Substitutions in a nanobody modelled against Holliday junction resolvase

A phenylalanine on a loop of Holliday junction resolvase, an enzyme that cleaves four-way DNA junctions, was the most distinctive residue of the site examined here. The site also took in a helix and several strands, with many basic side chains. All structures and binding effects were computed from models of the interface, and none was measured.

Target sequence: MAMRGYYGEKRRINEMRKAGWIGFRLTGTVGDLSYGADVVFLRRNPFNGEIEVRIEQIKFTSKDVYYFDKRARSEWKRLRKLSEKLKIPCYFVVYFKNKGKVVLKVNGEPPKSVRL

Starting nanobody sequence: QVQLVESGGGLVQAGGSLRLSCAASGRTISFFAMGWFRQAQGKEREFVATIEGSGGKAYYTNSVKGRFTISRDDATNTVYLQMNSLKPEDTAIYYCAADDGGGDSATPYEKAYSYWGQGTQVTVSS

A model of the two together, with the target as the first chain:
Amino acid sequence: MAMRGYYGEKRRINEMRKAGWIGFRLTGTVGDLSYGADVVFLRRNPFNGEIEVRIEQIKFTSKDVYYFDKRARSEWKRLRKLSEKLKIPCYFVVYFKNKGKVVLKVNGEPPKSVRL
Amino acid sequence: QVQLVESGGGLVQAGGSLRLSCAASGRTISFFAMGWFRQAQGKEREFVATIEGSGGKAYYTNSVKGRFTISRDDATNTVYLQMNSLKPEDTAIYYCAADDGGGDSATPYEKAYSYWGQGTQVTVSS
Repeated sequence: MAMRGYYGEKRRINEMRKAGWIGFRLTGTVGDLSYGADVVFLRRNPFNGEIEVRIEQIKFTSKDVYYFDKRARSEWKRLRKLSEKLKIPCYFVVYFKNKGKVVLKVNGEPPKSVRL
Repeated sequence: QVQLVESGGGLVQAGGSLRLSCAASGRTISFFAMGWFRQAQGKEREFVATIEGSGGKAYYTNSVKGRFTISRDDATNTVYLQMNSLKPEDTAIYYCAADDGGGDSATPYEKAYSYWGQGTQVTVSS
């Protein structure tokens, strides 16, 4: 369980590096437990030189649909509060095993489910 | 499995305008960063323009600023490149590209773009 989450977060960090992002894992920290955040990403925007920050919660499923259960809905709400407080965009990233991913910007209420 | 198909290329006189379209299928691209690249004969492919996902900013290489505009229509899953005040130096094959690896992040780096179209030829005559 913990090893699977680690590999998934590492995969996301490697993907984001191609677009110039440096990712820092928050899993197991106060940041994760308090805010529902898995990774913070930073980069210097390659076009204007400004520092950019975004925060992500990363989910994996072997199914064709991802349902927002009680835990996921709680994480969404905590990330939303963080995003509103700090004016930093926050996202849920859902990987569908061997198929692709969906990136959801955290605002309002979470959807009941998401699929590719 | 995203397929990208460019259209709208052709022959145009210097000073003229063209609008390129990139129709995406297979998946909704609203959260993707989308880009246009071009390759003139005998040269390496170069970055032209990119647009962030949903509601995001657009960025351009310096030689096209003020003349080209990238836009997206997420309802039709399509990206556009409006090219005005065309110059012979704009002659190239234009490629549409999609980045689902970094998500919605604009980037000039080719290696970040996972999906590519076959290209459409733009020829600008004197």

Numbering is sequential along each chain and follows no antibody scheme. In the starting model, the loop residue, target Phe47, lay against the nanobody's own framework Phe47, its CDR2 residues Thr50 and Tyr59, and its CDR3 residue Pro108. Each candidate was made from the best design so far and compared with it. All substitutions were in the nanobody.

1. Thr107Asn, in CDR3, was predicted to be harmful. Threonine had rested against target Ala19, whereas asparagine only grazed Lys18, Ala19, Arg43 and Phe47. Nanobody Asp100 also lost its salt bridge to target Lys101. A polar amide was probably a poor partner for the alanine methyl group, and threonine was retained.

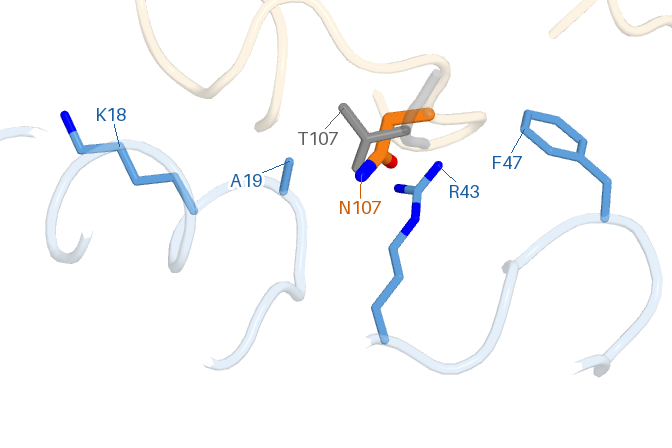
Thr107Asn near target Lys18, Ala19, Arg43 and Phe47, with the old side chain in gray, the new one in orange and target residues in blue. Only one of the repeated predictions is pictured each time, with dashes for its possible hydrogen bonds; the text goes by what most predictions agree on, which may be fewer bonds.

2. With Tyr59Leu, in CDR2, the modelled interface deteriorated sharply. Tyrosine had hydrogen-bonded to target Asn45 and leaned on target Phe47. Leucine has neither a hydroxyl nor a flat ring, and the candidate could not be placed reliably on the target, so its contacts were unknown. It was discarded.

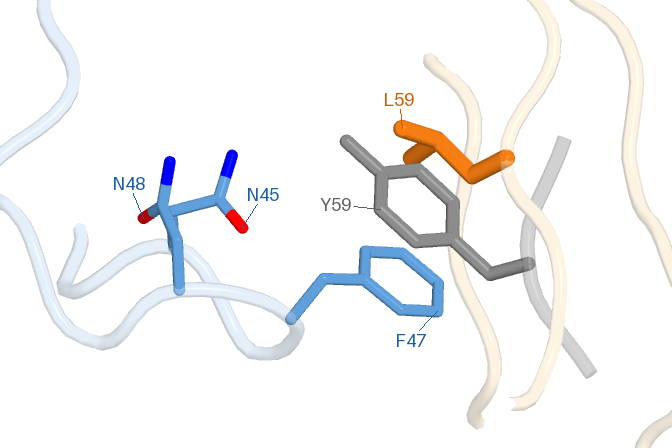
Tyr59Leu near target Asn45, Phe47 and Asn48.

3. Thr50Gly/Asp104Ala was predicted to be harmless, though it brought no gain and was not kept. Glycine in CDR2 gave up the threonine's contact with target Phe47. In CDR3, aspartate had formed a salt bridge with target Arg54 and touched Tyr91, while alanine merely brushed Trp21 and Arg54. Neither original side chain appeared essential.

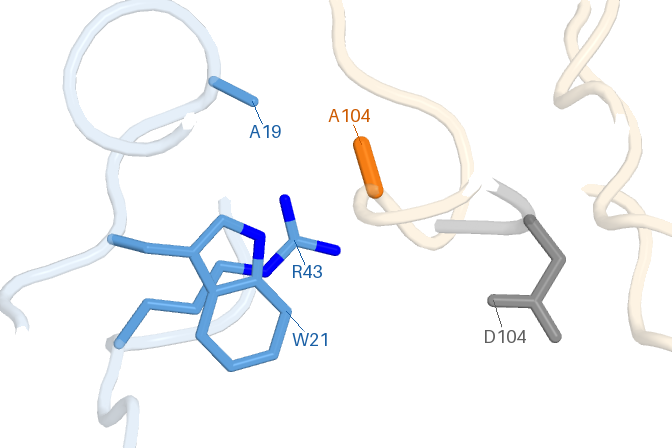
Asp104Ala near target Ala19, Trp21 and Arg43, with the earlier nanobody superimposed on the new pose.

4. The Tyr59Val candidate was expected to be a much weaker binder and was dropped. As with leucine, no dependable binding pose emerged. The short, branched valine could presumably replace neither the tyrosine's bond to target Asn45 nor its broad contact with target Phe47.

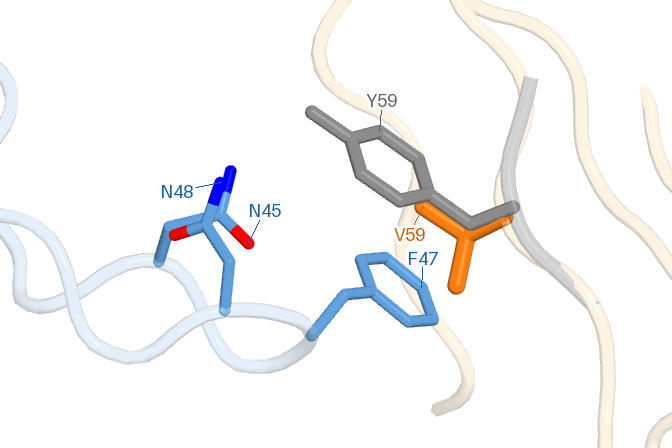
Tyr59Val near target Asn45, Phe47 and Asn48, with the variant superimposed on the earlier design's pose.

5. Tyr59Trp left the predicted affinity essentially unchanged. Tryptophan lost the hydrogen bond to target Asn45 but still lay against target Phe47. Set beside the leucine and valine results, this suggested that the aromatic ring mattered more than the hydroxyl. Tyrosine stayed in the best design so far.

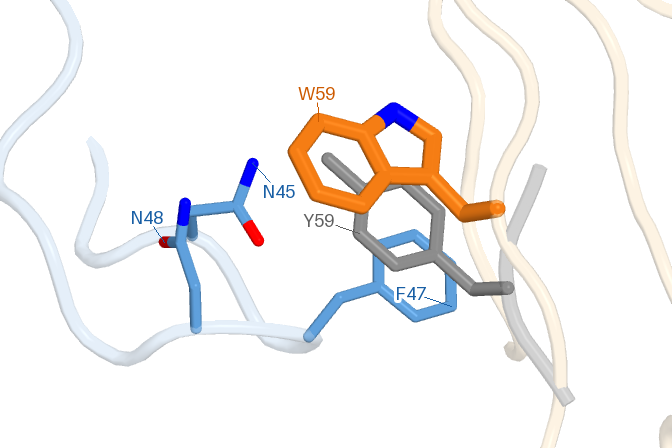
Tyr59Trp near target Asn45, Phe47 and Asn48.

6. Phe31Val, in CDR1, was predicted to be harmless. Phenylalanine had reached target Val103, but the smaller valine found no consistent partner, and the salt bridge from nanobody Asp104 to target Arg54 also disappeared. The CDR1 ring thus seemed to contribute little. With nothing gained, the substitution was not adopted.

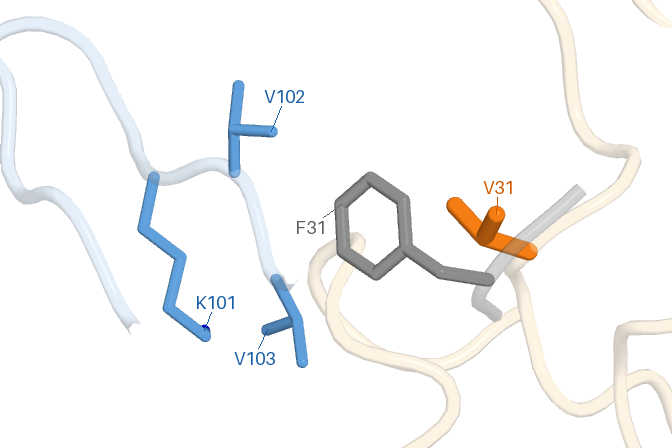
Phe31Val near target Lys101, Val102 and Val103.

7. Pro108Ile/Ala112Ile, both in CDR3, was expected to reduce affinity greatly and was rejected. Proline had fitted against target Pro46 and Phe47, and alanine against target Lys18 and Ala19. The candidate's pose was too uncertain to interpret. Loss of proline's rigidity or crowding at position 112 could have been responsible, but the two were not tested separately.

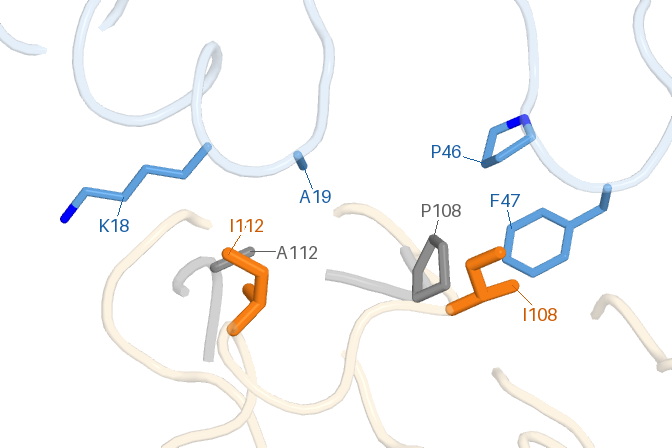
Pro108Ile/Ala112Ile near target Lys18, Ala19, Pro46 and Phe47.

8. Phe31Tyr/Tyr59Leu made the modelled interface deteriorate severely. Tyr31 extended the CDR1 contact from target Val103 to Val102 and Leu104, and Leu59 touched target Phe47 without bonding to Asn45. Nanobody Thr50 parted from target Phe47, while nanobody Arg27 and Ser105 lost hydrogen bonds to target Lys101 and Arg54, respectively. Since Tyr59Leu alone had been very damaging, it was the likelier cause. Neither substitution was kept.

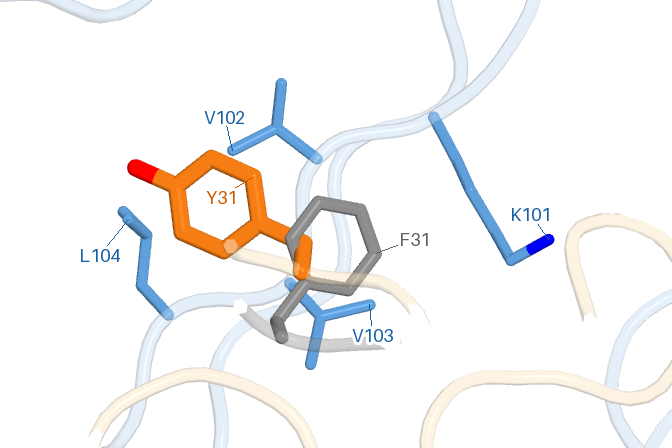
Phe31Tyr near target Lys101, Val102, Val103 and Leu104.

9. For Gly103Ile/Asp104Val, in CDR3, the modelled interface neither improved nor deteriorated appreciably. Glycine had only skimmed target Arg12, whereas isoleucine met Ala19 and bonded through its backbone to Arg54. Valine gave up the aspartate's Arg54 salt bridge and Tyr91 contact. Nanobody Gly102 gained a backbone bond to target Arg12, but hydrogen bonds to target Lys101 were lost. Gains and losses may have cancelled, and the pair was set aside.

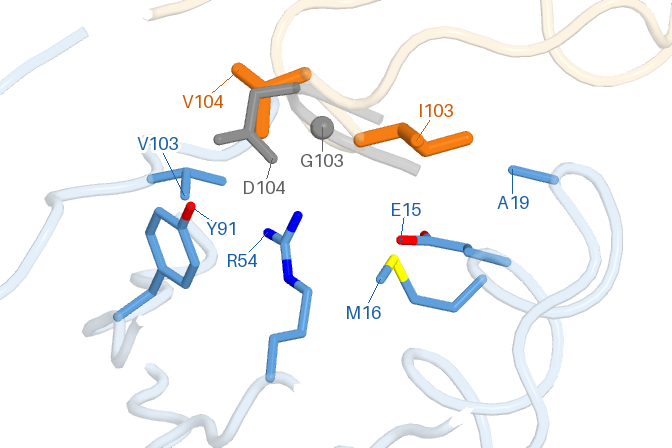
Gly103Ile/Asp104Val near target Glu15, Met16, Ala19, Arg54, Tyr91 and Val103.

10. Thr107Trp/Tyr109Ile, also in CDR3, was predicted to be very harmful. Tryptophan spread beyond target Ala19 to Gly20, Arg43 and Pro46, but isoleucine lost the tyrosine's hold on Ala19 and Pro46. Nanobody Ser105 no longer bonded to target Arg54, and nanobody Ala112 left target Ala19. The bulky indole may have displaced its neighbours, although neither substitution was isolated. Both were discarded.

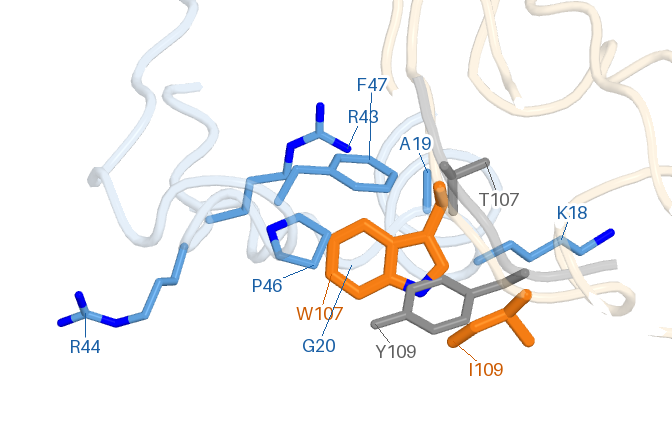
Thr107Trp/Tyr109Ile near target Lys18, Ala19, Gly20, Arg43, Pro46 and Phe47.

11. Lys57Arg/Gly101Leu was expected to enhance affinity and became the best design so far. In CDR2, lysine had lacked a regular partner, and arginine only brushed target Asn48. In CDR3, glycine had made glancing contacts, whereas leucine settled against target Glu15 and Met16 and bonded through its backbone to Arg12. Nanobody Asp104 switched its salt bridge from target Arg54 to Lys105, and nanobody Ser105 lost its Arg54 bond and its packing against target Trp21. Covering the helix with a nonpolar side chain was a plausible source of the gain, but the credit belonged to the pair.

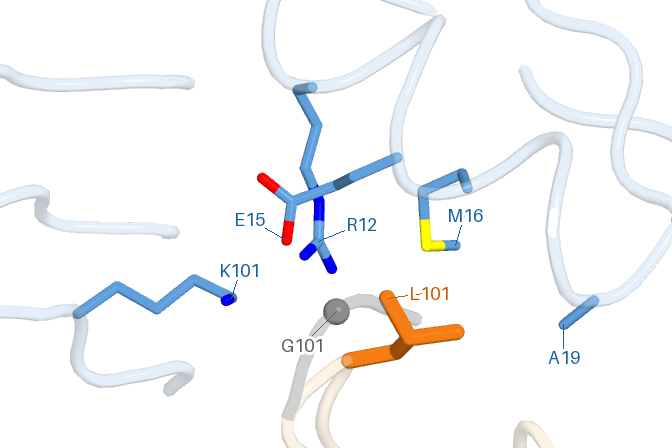
Gly101Leu near target Arg12, Glu15, Met16, Ala19 and Lys101.

12. Thr107Ile was expected to give a weaker binder and was not retained. Isoleucine preserved the contact with target Ala19, but nanobody Ser105 lost its hydrogen bond to target Trp21. Every replacement tried at position 107 was larger than threonine and lacked its hydroxyl, so either feature might have mattered.

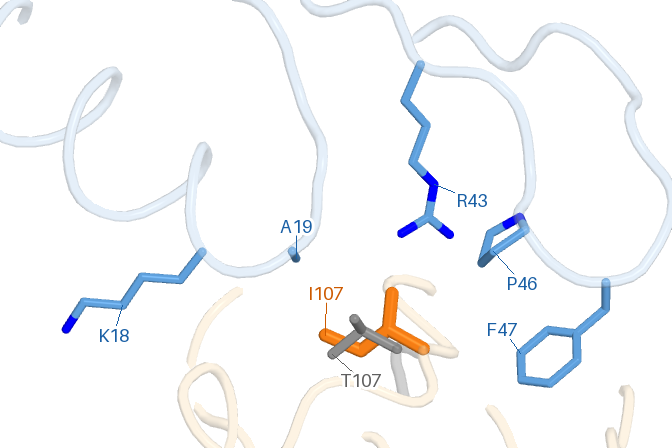
Thr107Ile near target Lys18, Ala19, Arg43, Pro46 and Phe47.

13. Thr50Val/Asp100Glu was predicted to be harmless. Valine, similar in shape to threonine, maintained the CDR2 contact with target Phe47. In CDR3, glutamate kept the salt bridge and backbone bond to target Lys101 and also lay along that residue. Nanobody Asp104 gained a backbone bond to target Tyr91, but nanobody Arg57 approached the like-charged target Arg43. These conservative substitutions offered no net advantage and were left out.

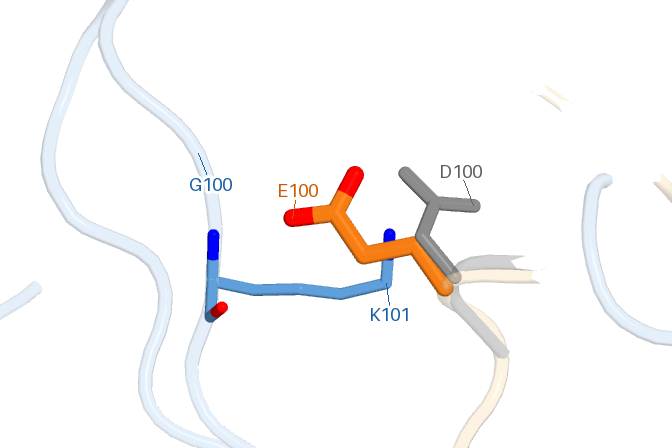
Asp100Glu near target Gly100 and Lys101.

14. With Ser105Ile/Ala106Leu, in CDR3, the modelled interface improved, and both substitutions were carried forward. Serine had hydrogen-bonded to target Trp21, whereas isoleucine nestled against Met16, Trp21 and Arg54. Leucine preserved the alanine's backbone bond to target Arg43. Nanobody Asp104 returned from target Lys105 to Arg54, and nanobody Arg27 lost its bond to target Lys101. Methionine, tryptophan and an arginine's aliphatic stem plausibly suited a nonpolar partner, although Ile105 was never tested alone.

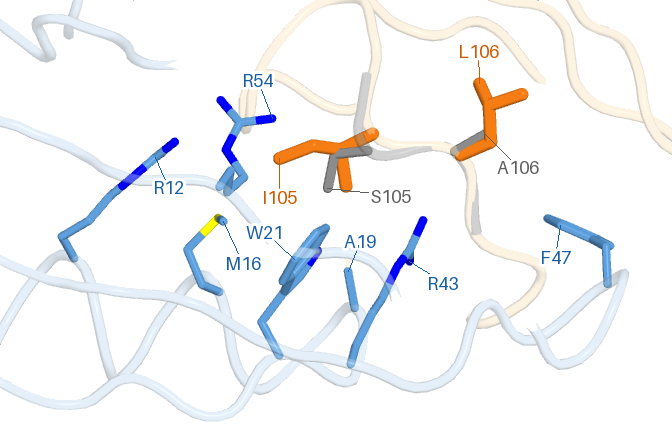
Ser105Ile/Ala106Leu near target Arg12, Met16, Ala19, Trp21, Arg43, Phe47 and Arg54.

15. Gly102Ala/Tyr109Leu, in CDR3, had little effect on predicted affinity and was not taken further. Alanine firmed up the glycine's faint contact with target Val103. Leucine still met target Ala19 but, unlike tyrosine, missed Pro46. An aromatic ring therefore seemed dispensable at position 109, at least in this pairing.

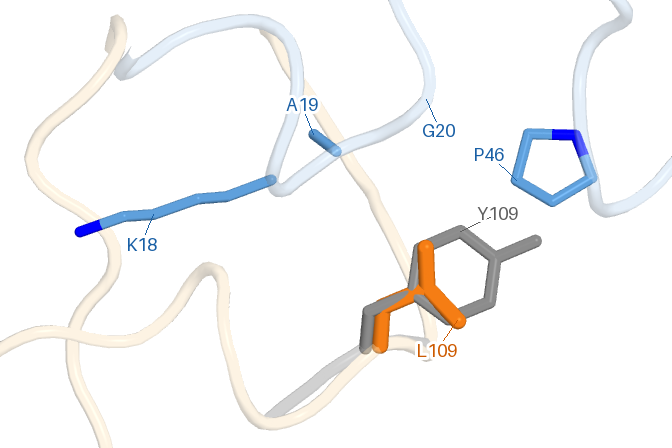
Tyr109Leu near target Lys18, Ala19, Gly20 and Pro46.

16. Asp99Ser, in CDR3, was predicted to be helpful and was kept. Neither side chain made lasting contact with the target. Nanobody Arg27 regained its bond to the backbone of target Lys101 and nanobody Phe31 reached target Val102, while nanobody Asp100 lost its backbone bond to Lys101. The contacts did not clearly explain the gain, which may have reflected a change in loop shape.

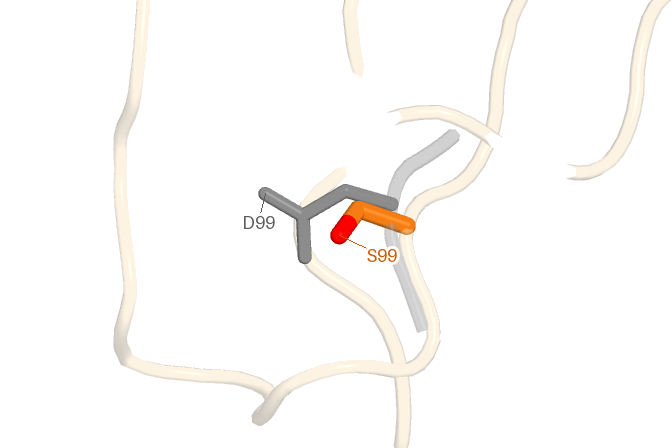
Close-up of Asp99Ser, with no target residue near enough to be drawn.

The best design overall carried Lys57Arg/Asp99Ser/Gly101Leu/Ser105Ile/Ala106Leu. Its interface was modelled with confidence, and it was expected to be a much stronger binder than the starting nanobody.

Final nanobody sequence: QVQLVESGGGLVQAGGSLRLSCAASGRTISFFAMGWFRQAQGKEREFVATIEGSGGRAYYTNSVKGRFTISRDDATNTVYLQMNSLKPEDTAIYYCAASDLGGDILTPYEKAYSYWGQGTQVTVSS

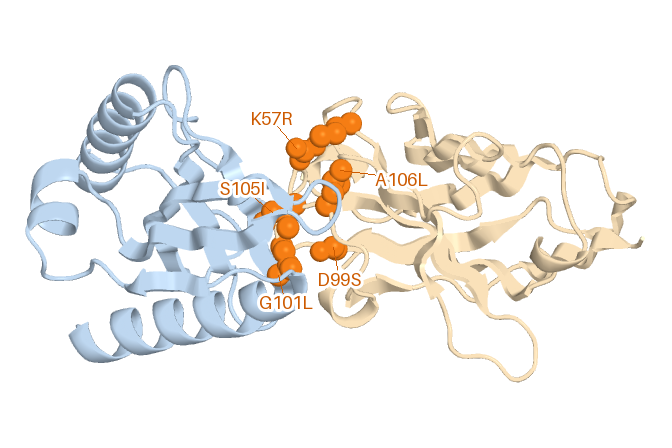
The whole final complex, with the target in pale blue, the nanobody in pale orange and side chains that differ from the start as orange spheres.

Taken together, the predictions favored an aromatic residue at nanobody position 59 against target Phe47, and nonpolar side chains at 101 and 105 against target Glu15, Met16 and Trp21. The latter arrived with Arg57 and Leu106, whose separate contributions were unknown. They also favored threonine at 107 beside target Ala19, retention of Pro108 and Ala112, and serine over aspartate at 99. Either acidic residue at 100 paired with target Lys101, while positions 31, 50 and 104 tolerated smaller side chains. The substitutions to avoid, by these predictions, were leucine or valine at 59, larger residues at 107, and isoleucine at 108 and 112 together.